Designing a minibinder against a Cohnella LysR family substrate-binding protein

This site asks a small protein to satisfy several kinds of chemistry at once. An exposed strand edge needs backbone hydrogen bonds, nonpolar side chains need cover, and acidic and basic groups lie close together. The target is a LysR family transcriptional regulator substrate-binding protein from Cohnella sp., and the binder has 72 residues. All structures here are computed models, and the binding outcomes are predictions drawn from them, not measurements.

Target sequence: MPLYTEEFAVAVSRSSEWSAHSHIYLKELKDLSLVLFPNNHHCRKLINSYCEDQGFDLKPVIETSAMISLKRLVKNNIGGTVLPRTVLQTWDDRYYHIVSLVEPTPERDIGIVYRSDKFLGQAGKRFISSVQERFK

Starting binder: DPLIVVNVPGLTVIMDPLGDVVAVLDADGNPLPVSTETTDTEDGYVTTYRAYDPDDPDDVILIDVTRYRRRR

Predicted starting complex, target first:
């Protein structure tokens, strides 16, 4: 069961030509210089999936797996990036601007499930389910 | 970057803003050893964190973080 849905947006430097835009269409991402996580990162996989549906692939000018490096590259206007809006909202708005990504807006559902495997087989799982039902 | 604290029975899970688990704490606030495994699926991406008591490795808690794309 999903805990929440998150939408993705674009972050650019306040000095970027894109900082004056109220939104960017998904298909316009191919026209941006981009700094992104590598293809194995879960945020990158989501954006790749949406772009593939639109018939294009992203070709970032730089890839980095370190958030600190990503933020510095965006701050210095090397390129924009695409991340969850809630993450981008924590970035210092003196240096960064968030631009909405639309048509479509990339979204994903996040679920978090914890379980204990200690001494648990099918009987233990049924016991846990019965206790949970009692305390609803 | 701010961290996210998630309290579950007997544990505290610390997450970064991307939703990745960076620490799991026991009821006393001590960090537990954690191993991580990531599985790709057709519609998603599952990261499983296994936190266990170092004095009893069979006492394990699994945390699955699932991420899947919405088509709309």
């Amino acid at each position: 069961m999903p805990l929440y849905t998150e939408e993705f947006a674009v972050a650019v430097s306040r000095s970027s030509e894109w900082s004056a835009h109220s939104h960017i269409y998904l298909k316009e991402l191919k026209d941006l210089s981009l700094v992104l996580f590598p293809n194995n990162h879960h945020c990158r996989k989501l954006i790749n999936s949406y772009c593939e549906d639109q018939g294009f692939d992203l070709k970032p000018v730089i890839e980095t797996s370190a958030m600190i490096s990503l933020k510095r590259l965006v701050k210095n206007n090397i390129g924009g990036t695409v991340l969850p809006r809630t993450v981008l909202q924590t970035w210092d708005d003196r240096y960064y601007h968030i631009v909405s990504l639309v048509e479509p807006t990339p979204e994903r559902d996040i679920g978090i499930v914890y379980r204990s495997d200690k001494f648990l087989g099918q009987a233990g799982k049924r016991f846990i389910s019965s206790v949970q039902e009692r305390f609803k | 970057d701010p961290l996210i604290v998630v309290n579950v029975p007997g544990l505290t899970v610390i997450m970064d803003p991307l939703g990745d688990v960076v620490a799991v704490l026991d009821a006393d606030g001590n960090p537990l050893p954690v191993s991580t495994e990531t599985t790709d699926t057709e519609d998603g991406y599952v990261t499983t964190y296994r936190a266990y008591d170092p004095d009893d490795p069979d006492d394990v808690i699994l945390i699955d973080v699932t991420r899947y794309r919405r088509r709309r």

The binder's sixth strand, including positions 62 to 68, pairs with the target strand from Asp109 to Arg115. Each variant is built on the best design so far, called the baseline. Swapped residues always belong to the binder, and the partners they touch belong to the target.

The first variant combines D1Q, R71F and R72F. Asp1 forms a salt bridge with target Lys71 and Arg71 with target Asp53, while Arg72 has no steady partner. Predicted affinity is lower than the baseline's. No reliable bound arrangement emerges, so blaming the removal of charged partners is only an inference.

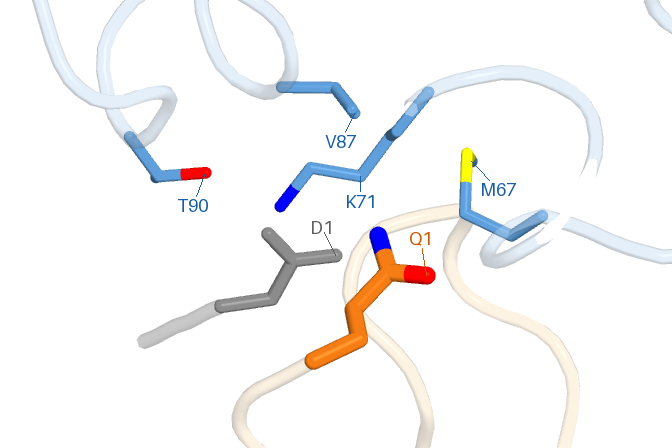
D1Q near target Met67, Lys71, Val87 and Thr90, with the old side chain in gray, the new one in orange and target residues in blue. Only one of the repeated predictions is pictured each time, with dashes for its possible hydrogen bonds; the text goes by what most predictions agree on, which may be fewer bonds.

Next come I4R, P17G and R67Y. Ile4 has no lasting contact, Pro17 grazes target Val87, and Arg67 hydrogen-bonds to His42 while lying against Ile110 and the like-charged Arg108. With these swaps, binding would probably improve, and they are carried forward. The binder shifts: Tyr67 rests on target His42 and Ile110, Arg4 on Tyr4, and binder Val6 and Val13 reach Ile112. Relief of charge repulsion and added nonpolar contact may outweigh the salt bridges lost at binder Asp1 and Arg71.

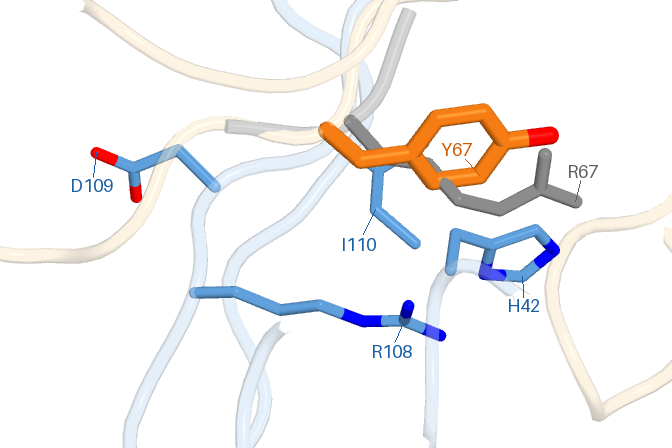
R67Y with target His42, Arg108, Asp109 and Ile110.

V6T, D64S and R69A follow. Val6 touches target Leu3 and Ile112, Asp64 bridges to Arg115, and Arg69 lies along Leu46, Ser49 and Tyr50 and pairs with Asp53. The prediction is a large affinity loss. The binder moves, both salt bridges disappear, and Ala69 only brushes the helix. Thr6 keeps its partners but brings a hydroxyl into nonpolar surroundings. Any of these could contribute.

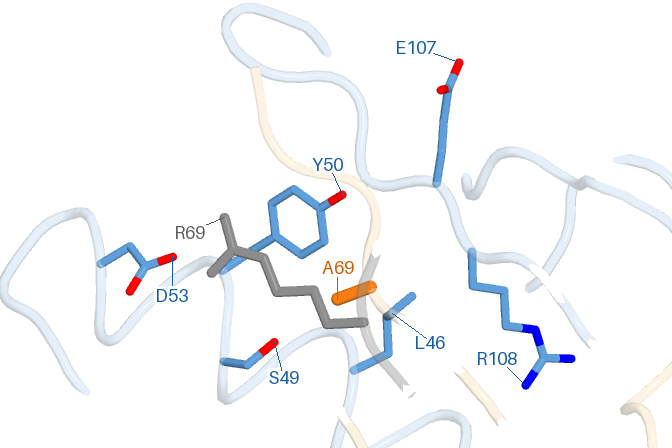
R69A with target Leu46, Ser49, Tyr50 and Asp53.

Another variant carries P2I, L11P, L62Q and Y67P. Pro2 touches target Thr90, Leu11 has no regular partner, Leu62 pairs through its backbone with Arg115, and Tyr67 covers His42 and Ile110. Modeled affinity is much lower, and the model cannot place the binder with confidence. Proline lacks a backbone amide hydrogen, so introducing it into two strands plausibly disrupts the sheet.

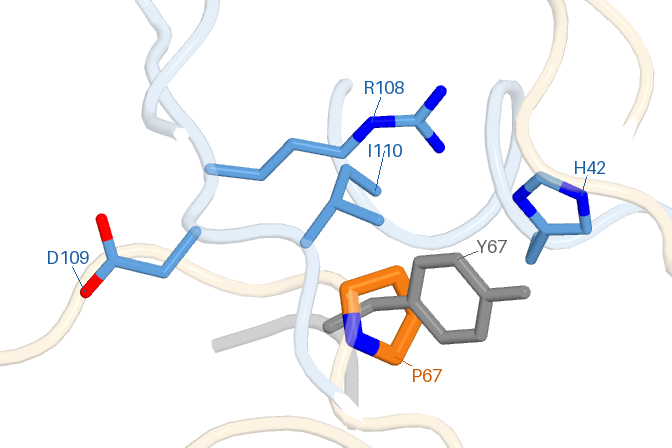
Y67P with target His42, Arg108, Asp109 and Ile110.

D20Y, V60T and Y67F are tried together. Asp20 hydrogen-bonds to target His41 and His42, Val60 has no steady contact, and Tyr67 sits on His42 and Ile110. Binding would probably be severely compromised. Phe67 keeps that packing, while Tyr20 leans on both histidines and hydrogen-bonds only to the His42 backbone. A small carboxylate may suit these histidines better, though binder Val13 also loses target Ile112.

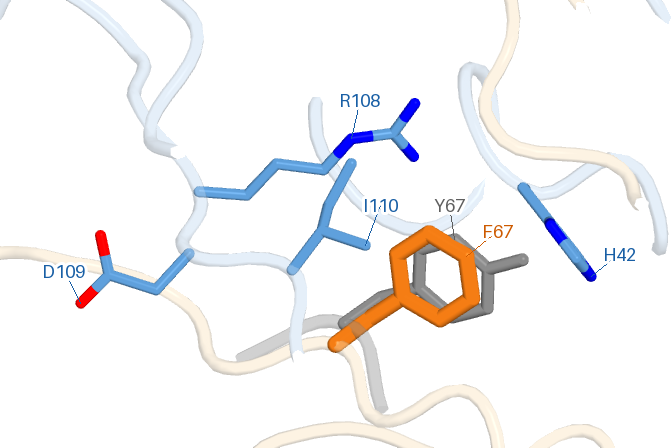
Y67F with target His42, Arg108, Asp109 and Ile110.

The next swaps are P2M, Y45L and T66S. Pro2 rests on target Thr90, Tyr45 touches His42 and Lys45 and hydrogen-bonds to the Asn40 backbone, and Thr66 pairs with Gly111. A large affinity loss is predicted. Leu45 cannot make the Asn40 bond, Ser66 retains only the main-chain pairing, and Met2 hardly reaches Thr90. Serine also favors strands less than threonine does, which may add to the cost.

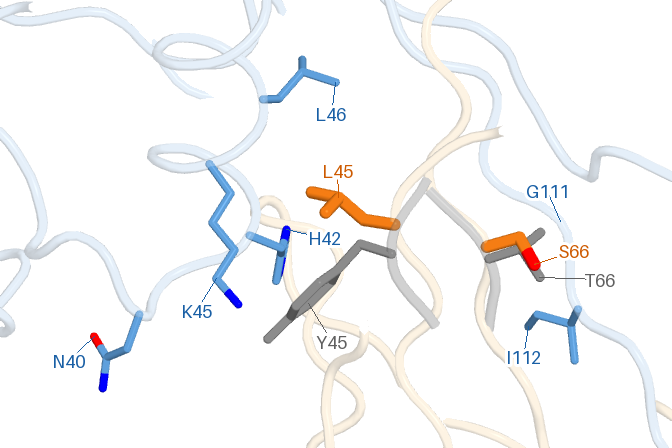
T66S and Y45L with target Asn40, His42, Lys45 and Gly111.

V60G stands alone, at a sixth-strand position with no steady target contact. Computed affinity falls far below the baseline's. Gly60 has no partner either, but the binder shifts, and its Met15 and Ile63 lose target Leu3 and Ile112, respectively. Valine probably supports the strand's shape in a way that flexible glycine cannot.

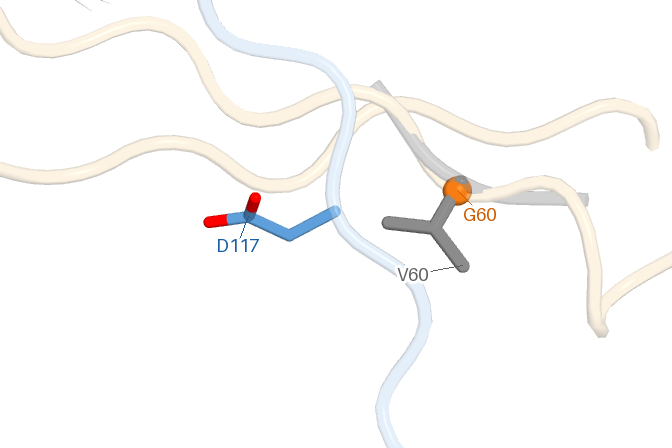
V60G near target Asp117, with the old binder laid onto the new pose.

R4L, P9L, G17M and D20E come as a group. Arg4 lies on target Tyr4, Pro9 on Tyr114, Gly17 skims Pro84 and Val87, and Asp20 bonds to both histidines. These swaps would probably weaken binding greatly. No dependable complex forms in the model, leaving the cause open, although larger side chains in the loops might crowd the site.

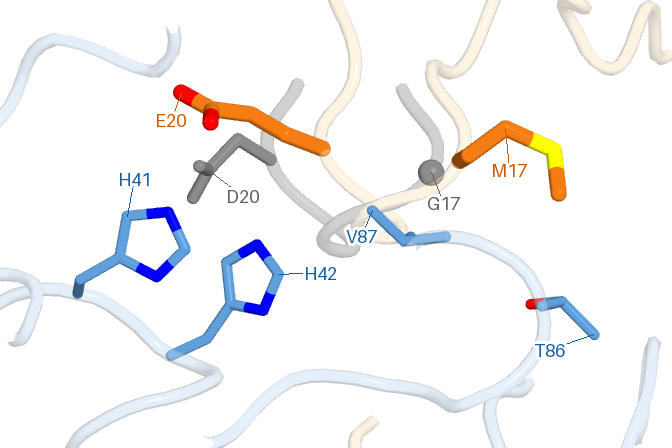
G17M and D20E with target His41, His42, Thr86 and Val87.

L62G, Y67F and R70E are next. Leu62 lies against target Arg115, Tyr67 against His42 and Ile110, and Arg70 spans Thr5, Glu107 and Arg108 while forming a salt bridge with Asp109. The forecast is a large affinity loss, with no trustworthy placement of the binder. Glutamate would face acidic neighbors, and glycine could loosen the pairing strand.

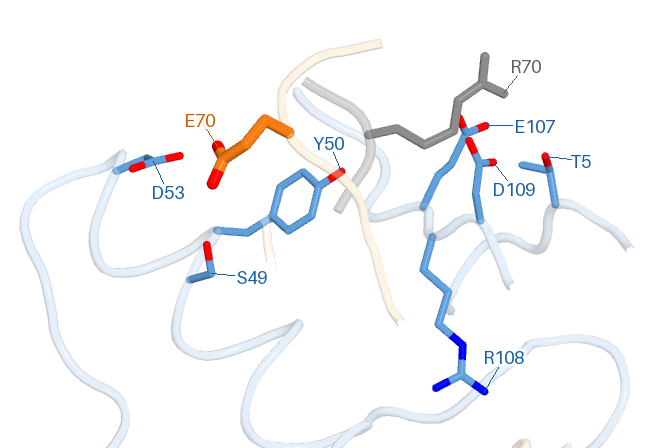
R70E with target Thr5, Glu107, Arg108 and Asp109.

The following variant has V8I, P9G, L62D and R69D. Val8 and Pro9 touch target Tyr114, Leu62 touches Arg115, and Arg69 bonds to Ser49 and Asp53. Predicted affinity is higher, making this the baseline. Asp62 adds a salt bridge to target Arg115, Ile8 extends over Ile112, Val113 and Tyr114, and binder Arg70 now bridges to Glu107 as well. These gains plausibly offset Gly9 loosening from target Tyr114 and Asp69 retaining only Leu46. Arginine is evidently dispensable at 69 in this combination.

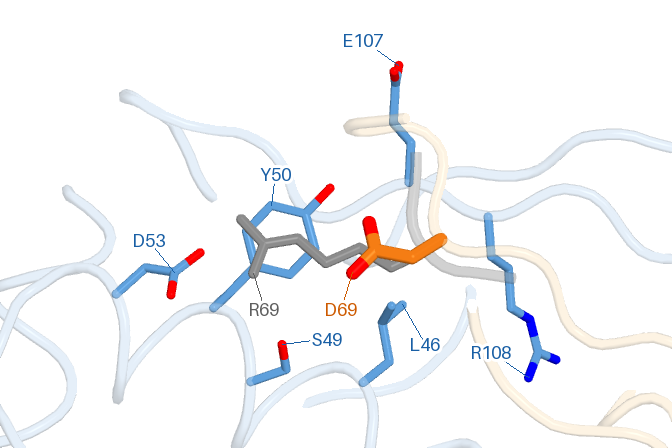
R69D with target Leu46, Ser49, Tyr50 and Asp53.

D1S, D20E, D55N and V65I follow. Asp1 grazes target Met67 and Thr90, Asp20 bonds to His41 and His42, Asp55 has no steady partner, and Val65 touches Ile112. Binding would probably be compromised. Ile65 keeps its contact, but Glu20 loses the hydrogen bonds and merely brushes His41. The longer side chain may put the same charge in the wrong place.

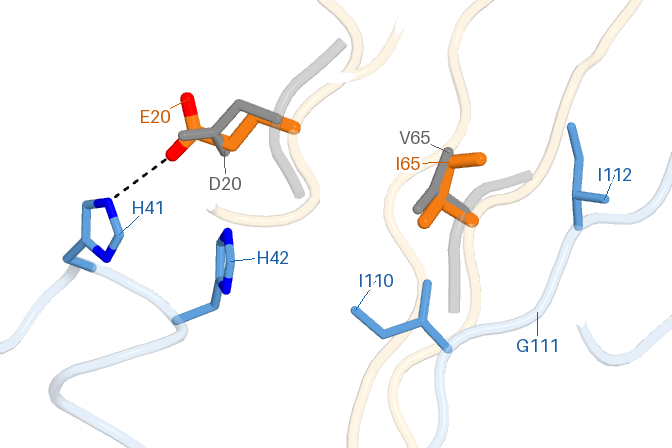
V65I and D20E with target His41, His42, Ile110 and Ile112.

V5D, G19Q and R70N make up another variant. Val5 has no lasting contact, Gly19 skims target Tyr4 and His42, and Arg70 bridges to Glu107 and Asp109. The model predicts a large affinity loss. Gln19 gains a hydrogen bond to target Tyr4, but binder Arg4 and Val6 lose their packing. Asn70 hydrogen-bonds to Asp109 without the charge pairing, probably a poor trade.

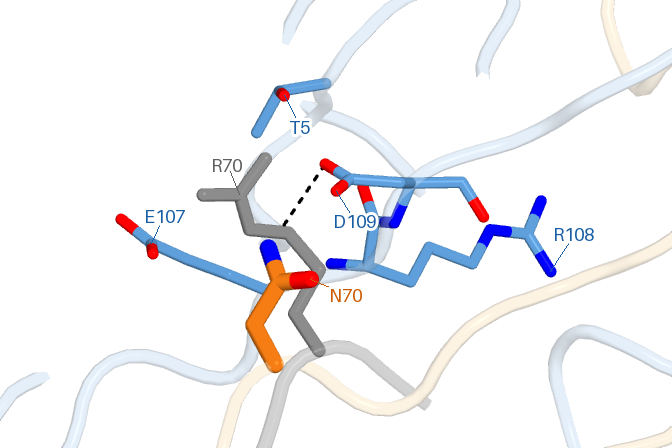
R70N with target Thr5, Glu107, Arg108 and Asp109.

Then come V65L, Y68Q and R70W. Val65 touches target Ile112, Tyr68 pairs with and lies on Asp109, and Arg70 engages both Glu107 and Asp109. Modeled affinity is far lower. Leu65 keeps Ile112 and Gln68 keeps the backbone pairing, while Trp70 contacts only Asp109. A neutral ring seems a weak substitute for a cation here.

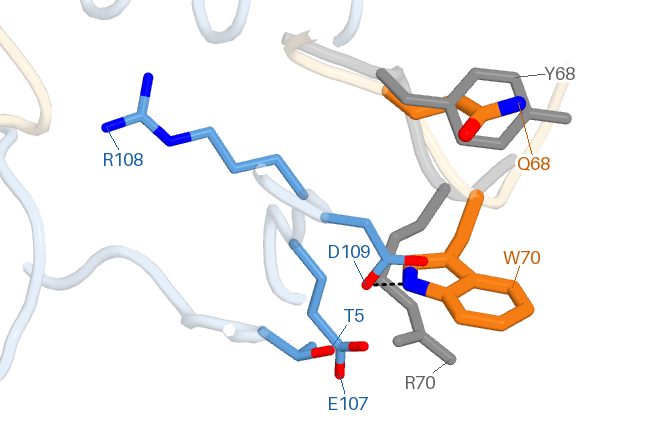
R70W and Y68Q with target Thr5, Glu107, Arg108 and Asp109.

The next set is D1T, N7Y, D62W and I63F. Asp1 and Asn7 make only glancing contacts, Asp62 bridges to target Arg115, and Ile63 rests on Ile112. Binding would probably suffer. Trp62 lies against Arg115 and Lys118 but forfeits the salt bridge. Phe63 keeps Ile112 while binder Val65 loses it, suggesting that extra bulk does not improve the fit.

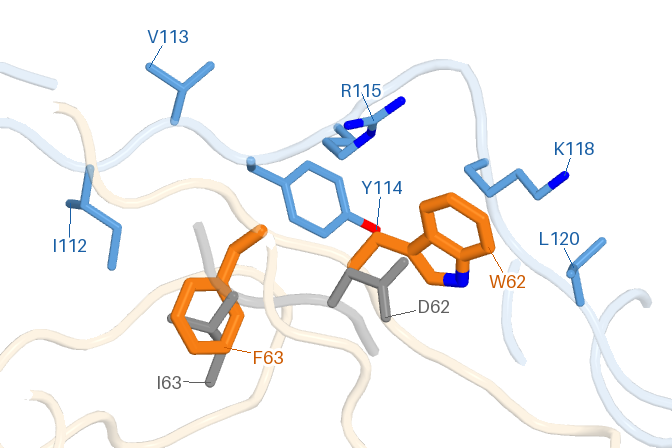
D62W and I63F with target Ile112, Tyr114, Arg115 and Lys118.

N7Q, D64E and R70Y are combined next. Asn7 grazes target Val131, Asp64 bridges to Arg115, and Arg70 to Glu107 and Asp109. An affinity loss is predicted. Glu64 preserves its salt bridge, and Tyr70 covers the same residues as arginine, hydrogen-bonding to Thr5 and Asp109. With so much retained, the missing positive charge is the likeliest cause.

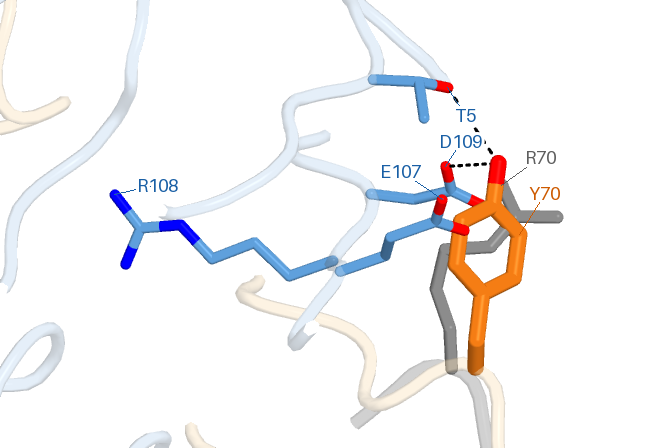
R70Y with target Thr5, Glu107, Arg108 and Asp109.

Y68R is a single swap, at a residue that rests on target Asp109 and pairs with its backbone. Affinity is predicted to be higher, and the swap joins the baseline. Arg68 keeps only the backbone pairing, so the contacts do not explain the gain. Longer-range attraction to the nearby target acids is one possibility.

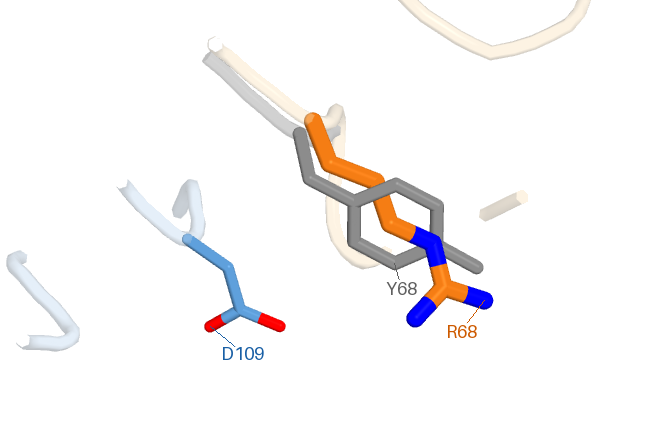
Y68R with target Asp109.

R4E, M15V, I63V and R70K come together. Arg4 lies on target Tyr4, Met15 skims Leu3, Tyr4 and Ile110, Ile63 touches Ile112, and Arg70 bridges to both acids. Binding would probably be greatly weakened. Glu4 loses Tyr4, Val63 only grazes Ile112, and Lys70 stays in place without either salt bridge. Charge alone may not replace arginine's broad guanidinium group, though the thinner packing could matter as much.

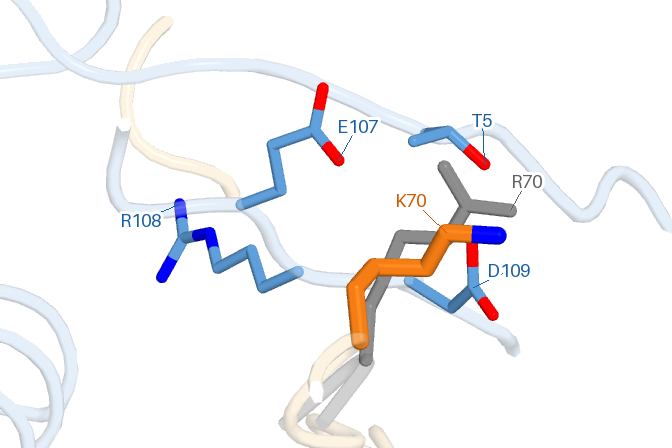
R70K with target Thr5, Glu107, Arg108 and Asp109.

I61V shortens a side chain that touches target Tyr114, Ser116 and Phe119. The prediction is roughly equal affinity, and the baseline keeps isoleucine. Val61 retains only Tyr114, while binder Asp53 gains a salt bridge to target Lys125. Either the lost contacts matter little or the new pair compensates.

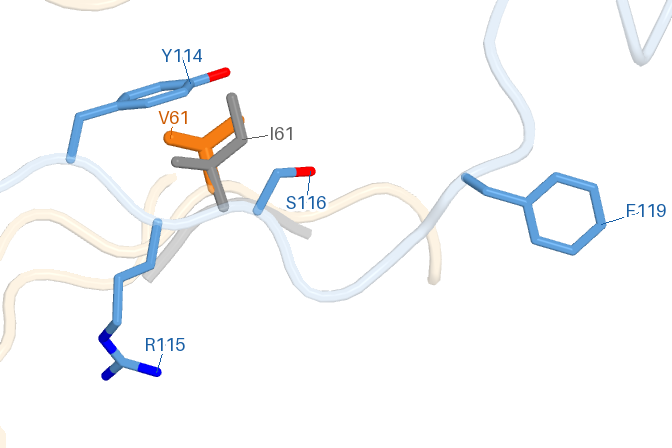
I61V with target Tyr114, Arg115, Ser116 and Phe119.

The best design overall carries I4R, V8I, P9G, P17G, L62D, R67Y, Y68R and R69D. It is predicted to bind far better than the start, with a confidently modeled interface.

Final binder: DPLRVVNIGGLTVIMDGLGDVVAVLDADGNPLPVSTETTDTEDGYVTTYRAYDPDDPDDVIDIDVTYRDRRR

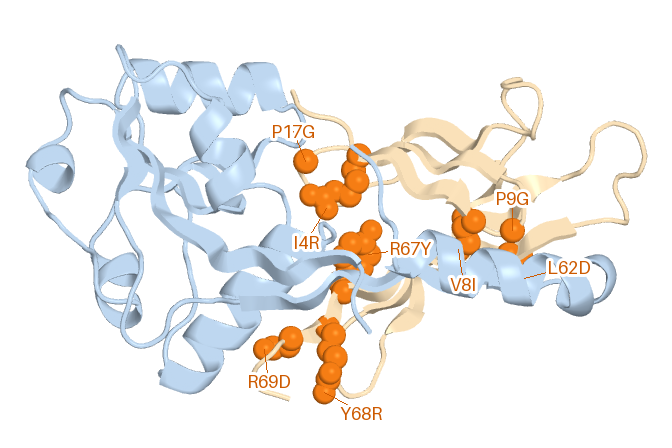
The final complex, with the target in pale blue, the binder in pale orange and side chains that differ from the start as orange spheres.

The predictions favor an intact binder strand paired with target Asp109 through Arg115, with charges matched at each end. That means acids at binder 62 and 64 facing target Arg115, arginine at binder 70 between target Glu107 and Asp109, and arginine at binder 68. They also favor branched nonpolar residues at binder 6, 8, 13, 63 and 65 around target Ile112, tyrosine at binder 67 over target His42 and Ile110, and a short acid at binder 20 beside the target histidines. Binder Leu18, never varied, covers target Phe37, Met67 and Val87, while binder 61 accepts isoleucine or valine.

The models argue against proline or glycine in the pairing strand, even at binder 60, which has no steady target contact. They also disfavor replacing binder Arg70, lengthening binder Asp20, or trading salt bridges for aromatic bulk. Only V60G, Y68R and I61V are tested alone, so the other preferences remain inferences from grouped swaps.